Client: The target is an HTH cro/C1-type domain-containing protein: MSNIAFTALIKSKGYNQKRLAEETGIPPGVLSLRINGVNDWRWPEVSLICAALGITYDEFATYFPTSSTIKKSSKPKEPTKRELAVDAIKAFLEYLEQEV

The starting antibody Fv is: VH: QVQLQQSGAELAKPGASVNLSCKASGYDFTSSRIHWVKQRPGQGLEWIGYIFPGSGSTSYNQQFKDKATLTADKSSSTAYMQLSRLTYEDSSVYYCAREDVSDDSDEYAMDVWGTGTTVTVSS VL: DVLMTQIPLSLPVSLGDQASISCRSSQNPKYYGAKSNVEWYLQKPGQSPKLLIYKNSNRFSGVPDRFSGSGSGTDFTLKISRVEAEDLGVYYCFQQYLKIFTFGSGTKLEIK

This is the structural model for those sequences.
């Protein structure tokens, strides 16, 4: 799986990985692992990346065809406040377990 | 020195369109975003949108998506904003401003502004 | 939509006074975890706006150290420790929140 195309997309939007991490709140080490295909994306991460880059979930999916998290052609249901809080806690715990 | 030179005042009738220009000099036009900002007489600032000339990528304030069209010409280092179907509420000063998005930048802010173009919509 | 509520709308001061201006973001919970970047601009009469503060608290080059920005999350503040005549004008906060960009309504800093 190549990330050359996704890196080009990021750059075409006026971003680099550092800025994208800063604006989305995704730790830089986590973001790098997602982009390079080492780990699969989490749903809150996909939502933030798509919002930052101004792309649809279908467009995002074309760059990560082996991701089990992303369903092509689906628009995600808006999460509840509770679901958002749980996802944020899980993301924070993952961040604490990784070195940057 | 980094400069943004904006076109001169525009007088237009309701229903017409105008095309405003913002000519950049002193930096790499393709490594910065150009933002457009509206200011009605005696009023505050409203963000319209930006264009990234390096790729032609745009982003719009939802309120202006059917009003403004942003383009750029890399060969002349000039950004353009077309305002369509003008009404009296479009009478304003319009600013362009750059945001450096090169890899060397970590400011991500509108650090250089044009002097503004006044658009007056009158019958 | 994201709103930037800016207060006060008018701030009369005497020269040498301390001034404080606040902005509050109405962040959309759909993008929980995203970071707000707030900038502060000064527009003097008849002039274009000028950048003072970026990324919530960083002074832009050439901005005097009497200007300080603070805040994170949803609440942001600009302080001027000793107001000088050249500081008079209208101050705007500006939020970048993913692809959403929003100005506050402005605060006019003027002499009592």
């Amino acid at each position: 799986m190549s990330n050359i195309a996704f890196t080009a997309l990021i750059k075409s939007k006026g971003y680099n990985q550092k800025r994208l991490a800063e604006e989305t709140g995704i730790p830089p080490g986590v973001l790098s692992l997602r982009i390079n295909g080492v780990n699969d994306w989490r749903w809150p991460e996909v939502s933030l990346i798509c919002a930052a880059l101004g792309i649809t979930y279908d467009e995002f999916a074309t760059y990560f065809p082996t991701s089990s998290t992303i369903k092509k052609s689906s628009k995600p249901k808006e999460p509840t406040k509770r679901e958002l809080a749980v996802d944020a806690i899980k993301a924070f715990l993952e961040y604490l377990e990784q070195e940057v | 020195q980094v400069q943004l030179q904006q076109s001169g005042a525009e007088l237009a009738k309701p229903g017409a369109s105008v095309n405003l220009s913002c000519k950049a000099s002193g930096y790499d036009f393709t490594s910065s975003r150009i933002h457009w900002v509206k200011q009605r007489p005696g009023q505050g600032l409203e963000w319209i949108g930006y264009i990234f000339p390096g790729s032609g990528s745009t982003s719009y304030n939802q309120q202006f998506k059917d009003k403004a069209t942003l383009t750029a010409d890399k060969s002349s280092s000039t950004a353009y904003m077309q305002l369509s179907r003008l009404t009296y509420e479009d009478s304003s000063v319009y600013y362009c401003a750059r945001e450096d998005v090169s890899d060397d930048s970590d400011e991500y802010a509108m650090d250089v502004w044009g002097t503004g173009t006044t658009v007056t919509v009158s019958s | 939509d994201v709103l930037m509520t800016q207060i006060p709308l008018s701030l009369p001061v005497s020269l040498g006074d301390q001034a404080s201006i606040s902005c509050r973001s109405s962040q959309n919970p759909k993008y929980y975890g995203a970071k707000s970047n707030v900038e502060w601009y000064l527009q003097k009469p008849g002039q274009s706006p000028k950048l003072l503060i970026y990324k919530n608290s960083n002074r832009f080059s050439g901005v005097p150290d009497r200007f300080s920005g603070s805040g994170s999350g949803t609440d942001f503040t600009l302080k001027i420790s000793r107001v000088e005549a050249e500081d008079l004008g209208v101050y705007y906060c500006f939020q970048q929140y993913l692809k959403i960009f929003t100005f506050g309504s402005g605060t006019k800093l003027e002499i009592k």

Consultant: All the structures and outcomes we discuss are computed predictions, plausible but unconfirmed by measurement.

Client: Numbering runs sequentially along each chain, with H: for heavy, L: for light and no prefix for the target. Will L:glutamine 96 to glutamate plus L:leucine 98 to tryptophan let the binder engage more strongly?

Consultant: No, far less strongly, by prediction. Originally L:Gln96 hydrogen-bonds to Arg19, and L:Leu98 rests against Thr24 and Ala52. The variant cannot be placed reliably, so its contacts offer no explanation, and neither mutation can be blamed alone. The starting design remains the current lead.

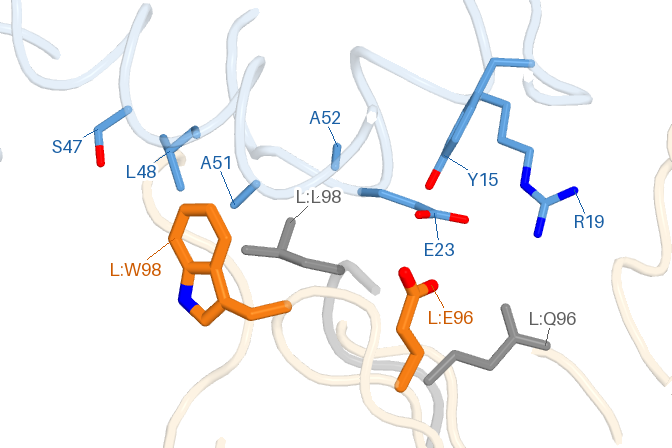
L:glutamine 96 to glutamate and L:leucine 98 to tryptophan, overlaid on the earlier pose near Arg19 and Ala52, with old side chains gray, new ones orange and target residues blue. Dashes in these pictures mark polar contacts in a single prediction; the text follows the consensus of the predictions, so the two can differ.

Client: Does H:serine 57 to glycine with H:tyrosine 108 to leucine favour binding or disfavour it?

Consultant: It is predicted to disfavour it heavily. H:Ser57 and its replacement only graze the target, and leucine meets Arg19 as H:Tyr108 does. But the binder shifts, and H:Glu99 loses its salt bridge to Arg19. New hydrogen bonds to Arg19 and Asn16 apparently cannot compensate. Neither mutation is kept.

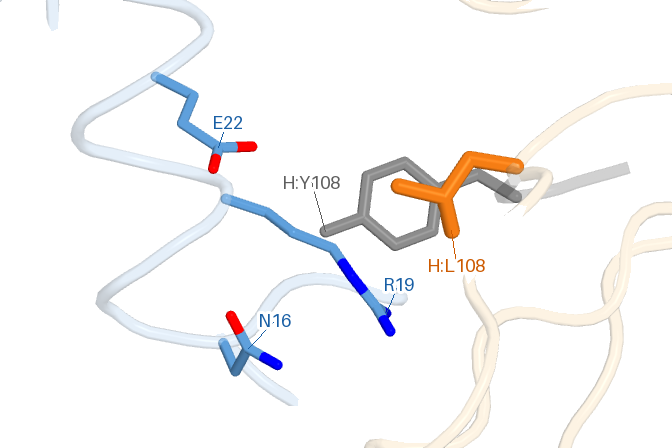
H:tyrosine 108 to leucine, with Asn16, Arg19 and Glu22.

Client: How does L:glutamine 96 to isoleucine affect affinity?

Consultant: Predicted affinity decreases. Isoleucine has no polar group to maintain the hydrogen bond to Arg19 and merely brushes Glu23. A hydrocarbon side chain probably suits these charged neighbours poorly, so glutamine stays.

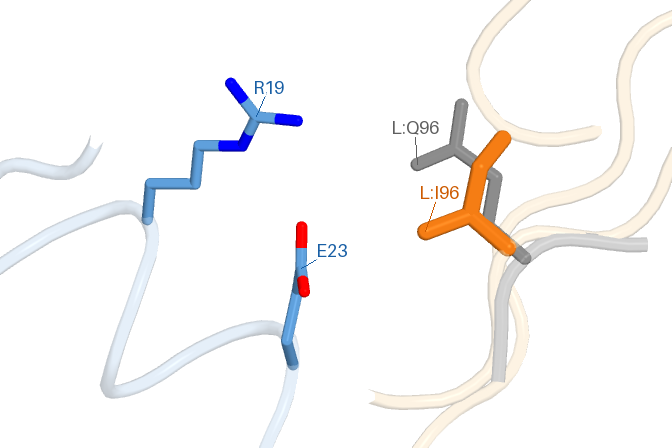
L:glutamine 96 to isoleucine, with Arg19 and Glu23.

Client: Should I expect H:serine 55 to aspartate to boost binding?

Consultant: No, expect a steep decline. H:Ser55, in CDR-H2, sits against Ser12 and hydrogen-bonds to its backbone. Aspartate instead forms a salt bridge with Lys13, while H:Arg33 loses its bond to the Lys13 backbone. The new charge pair seems to disturb more than it adds, and is not kept.

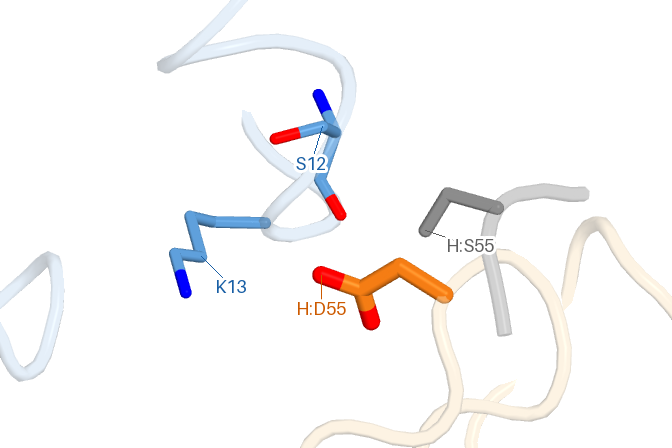
H:serine 55 to aspartate, with Ser12 and Lys13.

Client: Will L:lysine 35 to arginine make the binder hold more strongly?

Consultant: No, about as strongly in the model. This CDR-L1 residue bonds to Glu23 backbone to backbone, which either side chain allows. Contact with Gly25 goes and a salt bridge appears between L:Lys30 and Glu78, with no net benefit. The current lead stands.

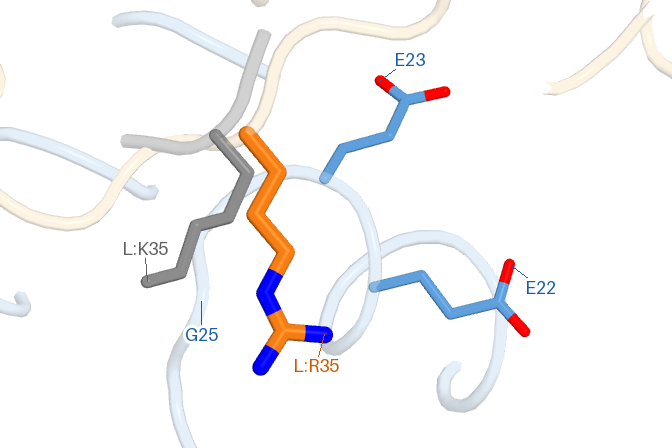
L:lysine 35 to arginine, with Glu22, Glu23 and Gly25.

Client: Is H:serine 55 to glycine favourable or unfavourable?

Consultant: Neither, the prediction suggests. Glycine gives up the hydrogen bond to Ser12, while H:Asp103 gains one to Asn16 and L:Lys35 meets Glu22. Serine stays, but its hydroxyl looks dispensable, so aspartate's problem is more likely its charge or size.

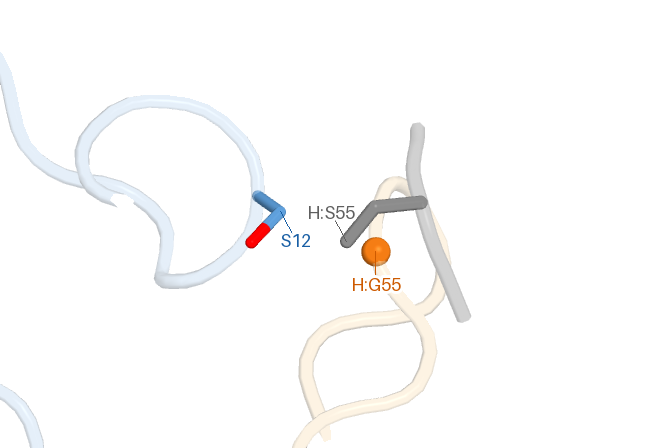
H:serine 55 to glycine, with Ser12.

Client: What does H:tyrosine 50 to histidine do to affinity?

Consultant: It has no discernible effect on computed affinity. H:Tyr50 only skims Lys13, and the smaller histidine makes no lasting contact, so there is probably little to lose. Tyrosine stays.

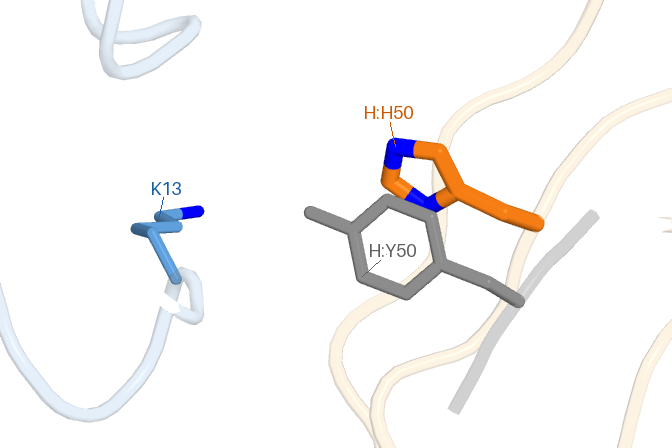
H:tyrosine 50 to histidine, with Lys13.

Client: Is a boost likely from H:arginine 33 to tryptophan?

Consultant: Yes, a boost is predicted. H:Arg33, in CDR-H1, bonds to the Lys13 backbone but holds a positive charge near Arg19. Tryptophan keeps that bond, removes the likely repulsion and lays its broad ring against Tyr15 and Arg19.

The binder repositions, gaining hydrogen bonds from H:Asp103 to Asn16 and from L:Leu98 to Glu23, while CDR-L1 loses contacts with Glu23, Gly25 and Ala51. This variant becomes the current lead.

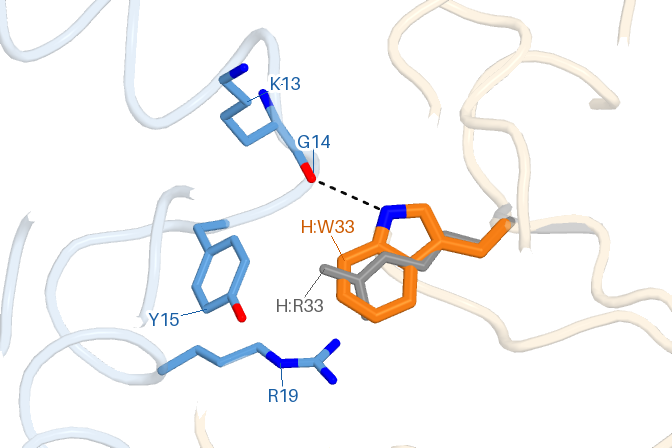
H:arginine 33 to tryptophan, with Lys13, Gly14, Tyr15 and Arg19.

Client: Will L:alanine 34 to glycine plus L:asparagine 37 to phenylalanine let it engage more strongly?

Consultant: Yes, more strongly, as modelled. L:Asn37 has no stable contact, whereas phenylalanine reaches Glu22 and Glu23, whose side chains offer nonpolar stems as well as charged tips. L:Gly34 lies lightly along Glu23 to Gly25 and may let the loop settle closer.

In the adjusted pose, H:Tyr108 hydrogen-bonds to Glu22 and L:Lys35 regains its backbone bond to Glu23, though L:Leu98 loses its own and L:Tyr31 leaves Leu48. This step cannot separate the two mutations, and both enter the current lead.

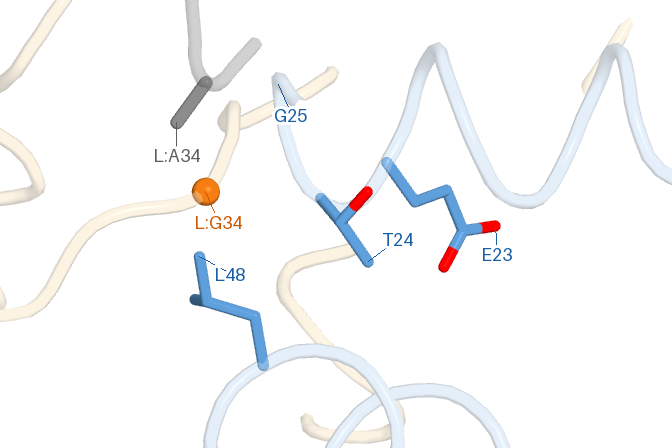
L:alanine 34 to glycine, with Glu23, Thr24, Gly25 and Leu48.

Client: Does L:glycine 34 to leucine favour binding or disfavour it?

Consultant: It disfavours it, by prediction. Leucine finds no steady partner, the binder moves, and Glu23 loses both the L:Lys35 bond and its contact with L:Phe37. Bulk here may keep the loop from seating, so glycine stays.

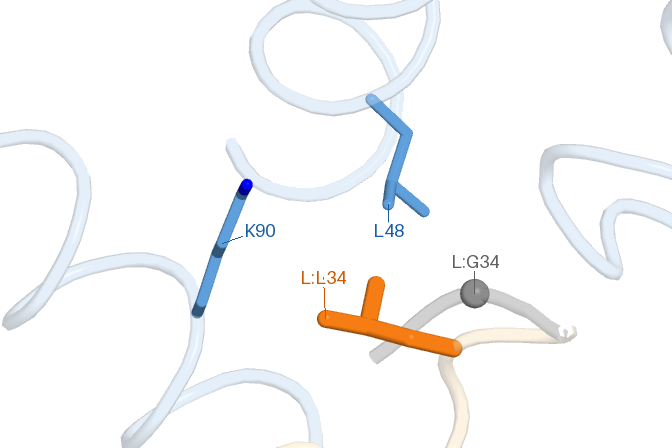
L:glycine 34 to leucine, with Leu48 and Lys90.

Client: Evaluate the effect of H:tyrosine 108 to tryptophan on affinity.

Consultant: Modelled affinity shows no discernible change. Either ring in this CDR-H3 position covers Arg19 and Glu22. Tyrosine's hydrogen bond to Glu22 disappears, but the pose shifts and L:Gln96 gains one to Glu23, perhaps an even trade. The current lead keeps tyrosine.

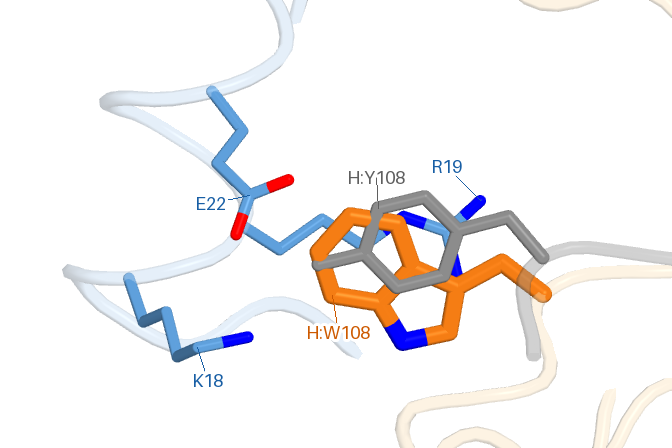
H:tyrosine 108 to tryptophan, with Lys18, Arg19 and Glu22.

Client: Should I expect a boost from combining H:tyrosine 108 to tryptophan with L:glycine 34 to leucine?

Consultant: No, expect a large decline. Tryptophan still covers Arg19 and Glu22, but in an altered pose L:Leu34 meets Gly25 and Phe92, and L:Asp1 forms a salt bridge with Arg82. The L:Lys35 bond to Glu23 is lost again. The new contacts may reflect a displaced binder more than a better fit, and the pair is dropped.

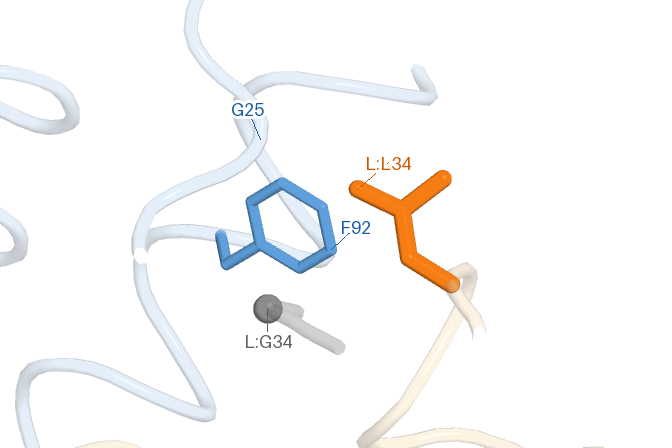
L:glycine 34 to leucine, with Gly25 and Phe92.

Client: Will H:phenylalanine 52 to tyrosine with L:glycine 34 to leucine strengthen engagement?

Consultant: No, it is predicted to be much weaker. Tyrosine covers Ser12, Lys13 and Gly14 just as phenylalanine does. L:Leu34 now presses on Thr24 and Leu48, the binder shifts, L:Leu98 leaves Ala51 and Ala52, and L:Lys99 trades Gly54 for Tyr15. Leucine is suspect given the earlier steps, but tyrosine's share is unknown. Neither is kept.

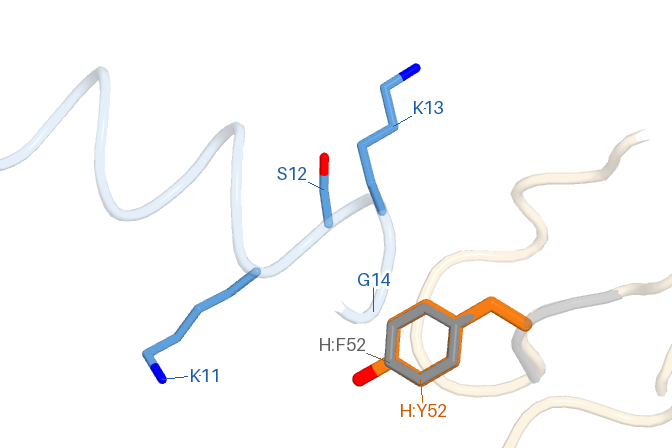
H:phenylalanine 52 to tyrosine, with Lys11, Ser12, Lys13 and Gly14.

Client: Does H:serine 57 to phenylalanine with L:tyrosine 32 to arginine help binding or hinder it?

Consultant: It hinders it in the model. H:Phe57 makes fuller contact with Lys13 than serine does, while L:Arg32 loses tyrosine's faint touch on Leu48. These small differences do not explain the decline. The current lead is unchanged.

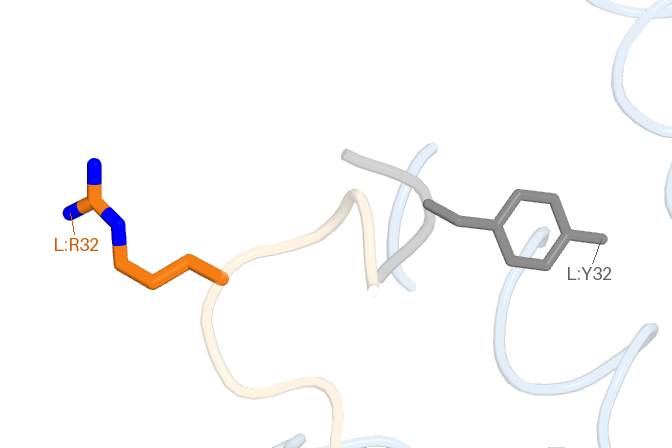
L:tyrosine 32 to arginine, with no target residue near enough to draw.

Client: How does affinity respond to H:phenylalanine 29 to isoleucine plus L:glutamine 96 to arginine?

Consultant: No discernible effect is predicted. Neither H:Phe29 nor its replacement holds a target contact. L:Arg96 swaps the hydrogen bond to Arg19 for a like charge nearby, and L:Lys99 leaves Gly54. That looks costly, and the contacts do not explain why it is tolerated. Neither mutation is carried forward.

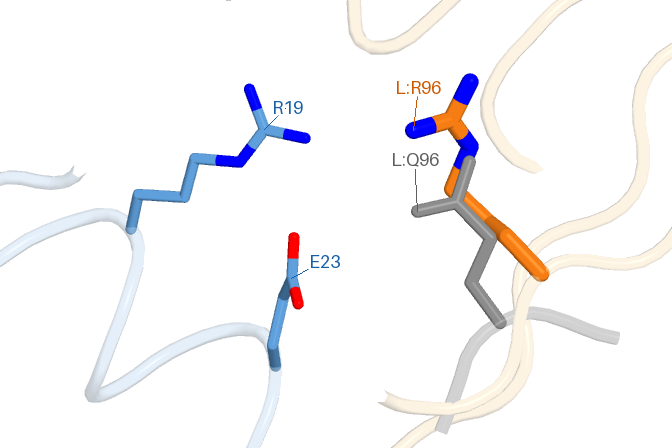
L:glutamine 96 to arginine, with Arg19 and Glu23.

Client: Should L:leucine 98 to glycine boost binding?

Consultant: No, expect a sharp drop. L:Leu98, in CDR-L3, covers Ala51 and Ala52, a small nonpolar patch on a target helix. Glycine leaves it bare, and as the binder moves, L:Lys35 and L:Phe37 lose Glu23 and L:Gln96 loses Arg19. Leucine seems to steady the light chain's whole footing, and it stays.

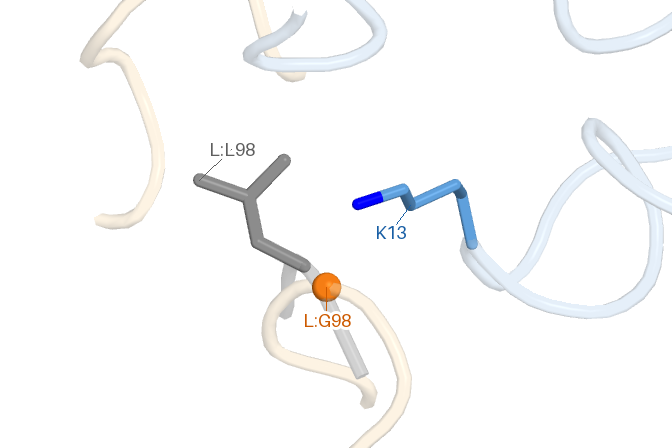
L:leucine 98 to glycine, with Lys13.

Client: Will H:aspartate 28 to threonine let the binder engage more strongly?

Consultant: No, about as strongly, by prediction. This CDR-H1 position makes no persistent contact with either side chain, so its charge probably matters little to the target. Aspartate stays.

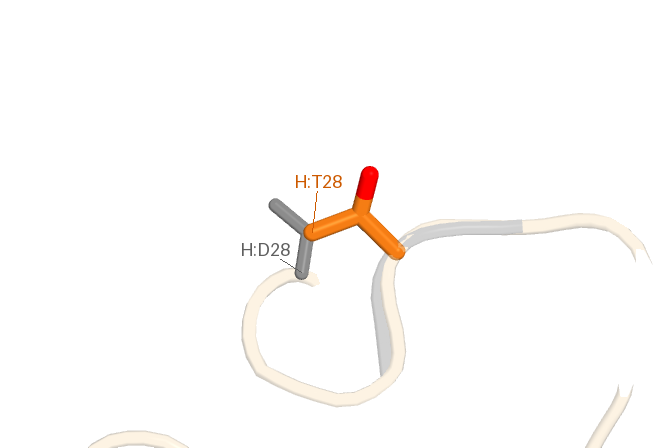
H:aspartate 28 to threonine, with no target residue within drawing range.

Client: Does H:phenylalanine 52 to glycine favour binding or disfavour it?

Consultant: It is predicted to disfavour it greatly. The ring lies across Ser12, Lys13 and Gly14, where glycine's lack of a side chain likely leaves the target backbone open to a flat partner. Removing the ring erases those contacts, and H:Asp103 loses its bond to Asn16. A new contact between L:Tyr31 and Asp87 apparently cannot make up for that, so phenylalanine stays.

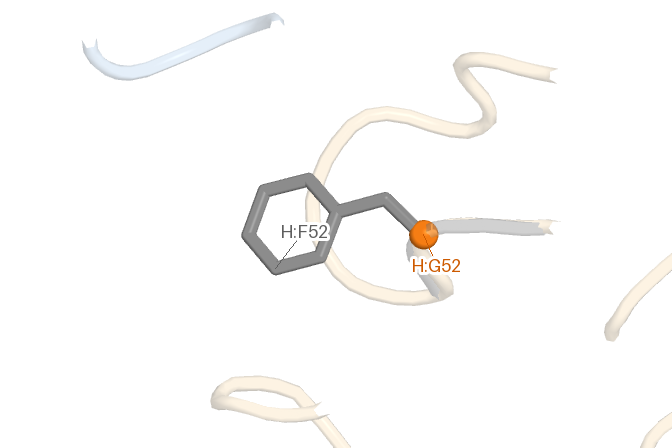
H:phenylalanine 52 to glycine, with no target residue close enough to show.

Client: Which design comes out best overall?

Consultant: The one carrying H:arginine 33 to tryptophan, L:alanine 34 to glycine and L:asparagine 37 to phenylalanine. It is predicted to bind better than the start, with a confidently modelled interface. Its sequence is: VH: QVQLQQSGAELAKPGASVNLSCKASGYDFTSSWIHWVKQRPGQGLEWIGYIFPGSGSTSYNQQFKDKATLTADKSSSTAYMQLSRLTYEDSSVYYCAREDVSDDSDEYAMDVWGTGTTVTVSS VL: DVLMTQIPLSLPVSLGDQASISCRSSQNPKYYGGKSFVEWYLQKPGQSPKLLIYKNSNRFSGVPDRFSGSGSGTDFTLKISRVEAEDLGVYYCFQQYLKIFTFGSGTKLEIK

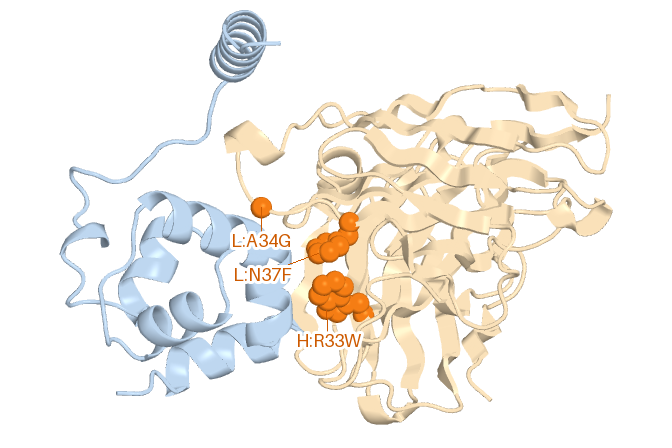
The whole final complex, with the target pale blue, the binder pale orange and side chains that differ from the start as orange spheres.

Client: What does this target want from a binder?

Consultant: The predictions favour aromatic rings along the stretch from Ser12 to Glu23: H:Phe52 over Ser12 to Gly14, H:Trp33 against Tyr15 and Arg19, and tyrosine or tryptophan at H:108 over Arg19 and Glu22. They also favour L:Phe37 against Glu22 and Glu23 together with a small L:Gly34, and the nonpolar L:Leu98 on Ala51 and Ala52.

Complementary charges surround these contacts, though no step mutates them: H:Glu99 pairs with Arg19, H:Asp106 with Lys18 and L:Lys55 with Glu22. Serine or glycine suits H:55, and glutamine suits L:96, with arginine tolerated in the one pairing tried.

The predictions argue against stripping the side chain from H:Phe52 or L:Leu98, and against arginine at H:33, aspartate at H:55, isoleucine at L:96 and leucine at L:34. An added salt bridge or hydrogen bond is no assurance of better predicted binding when existing contacts are lost along the way.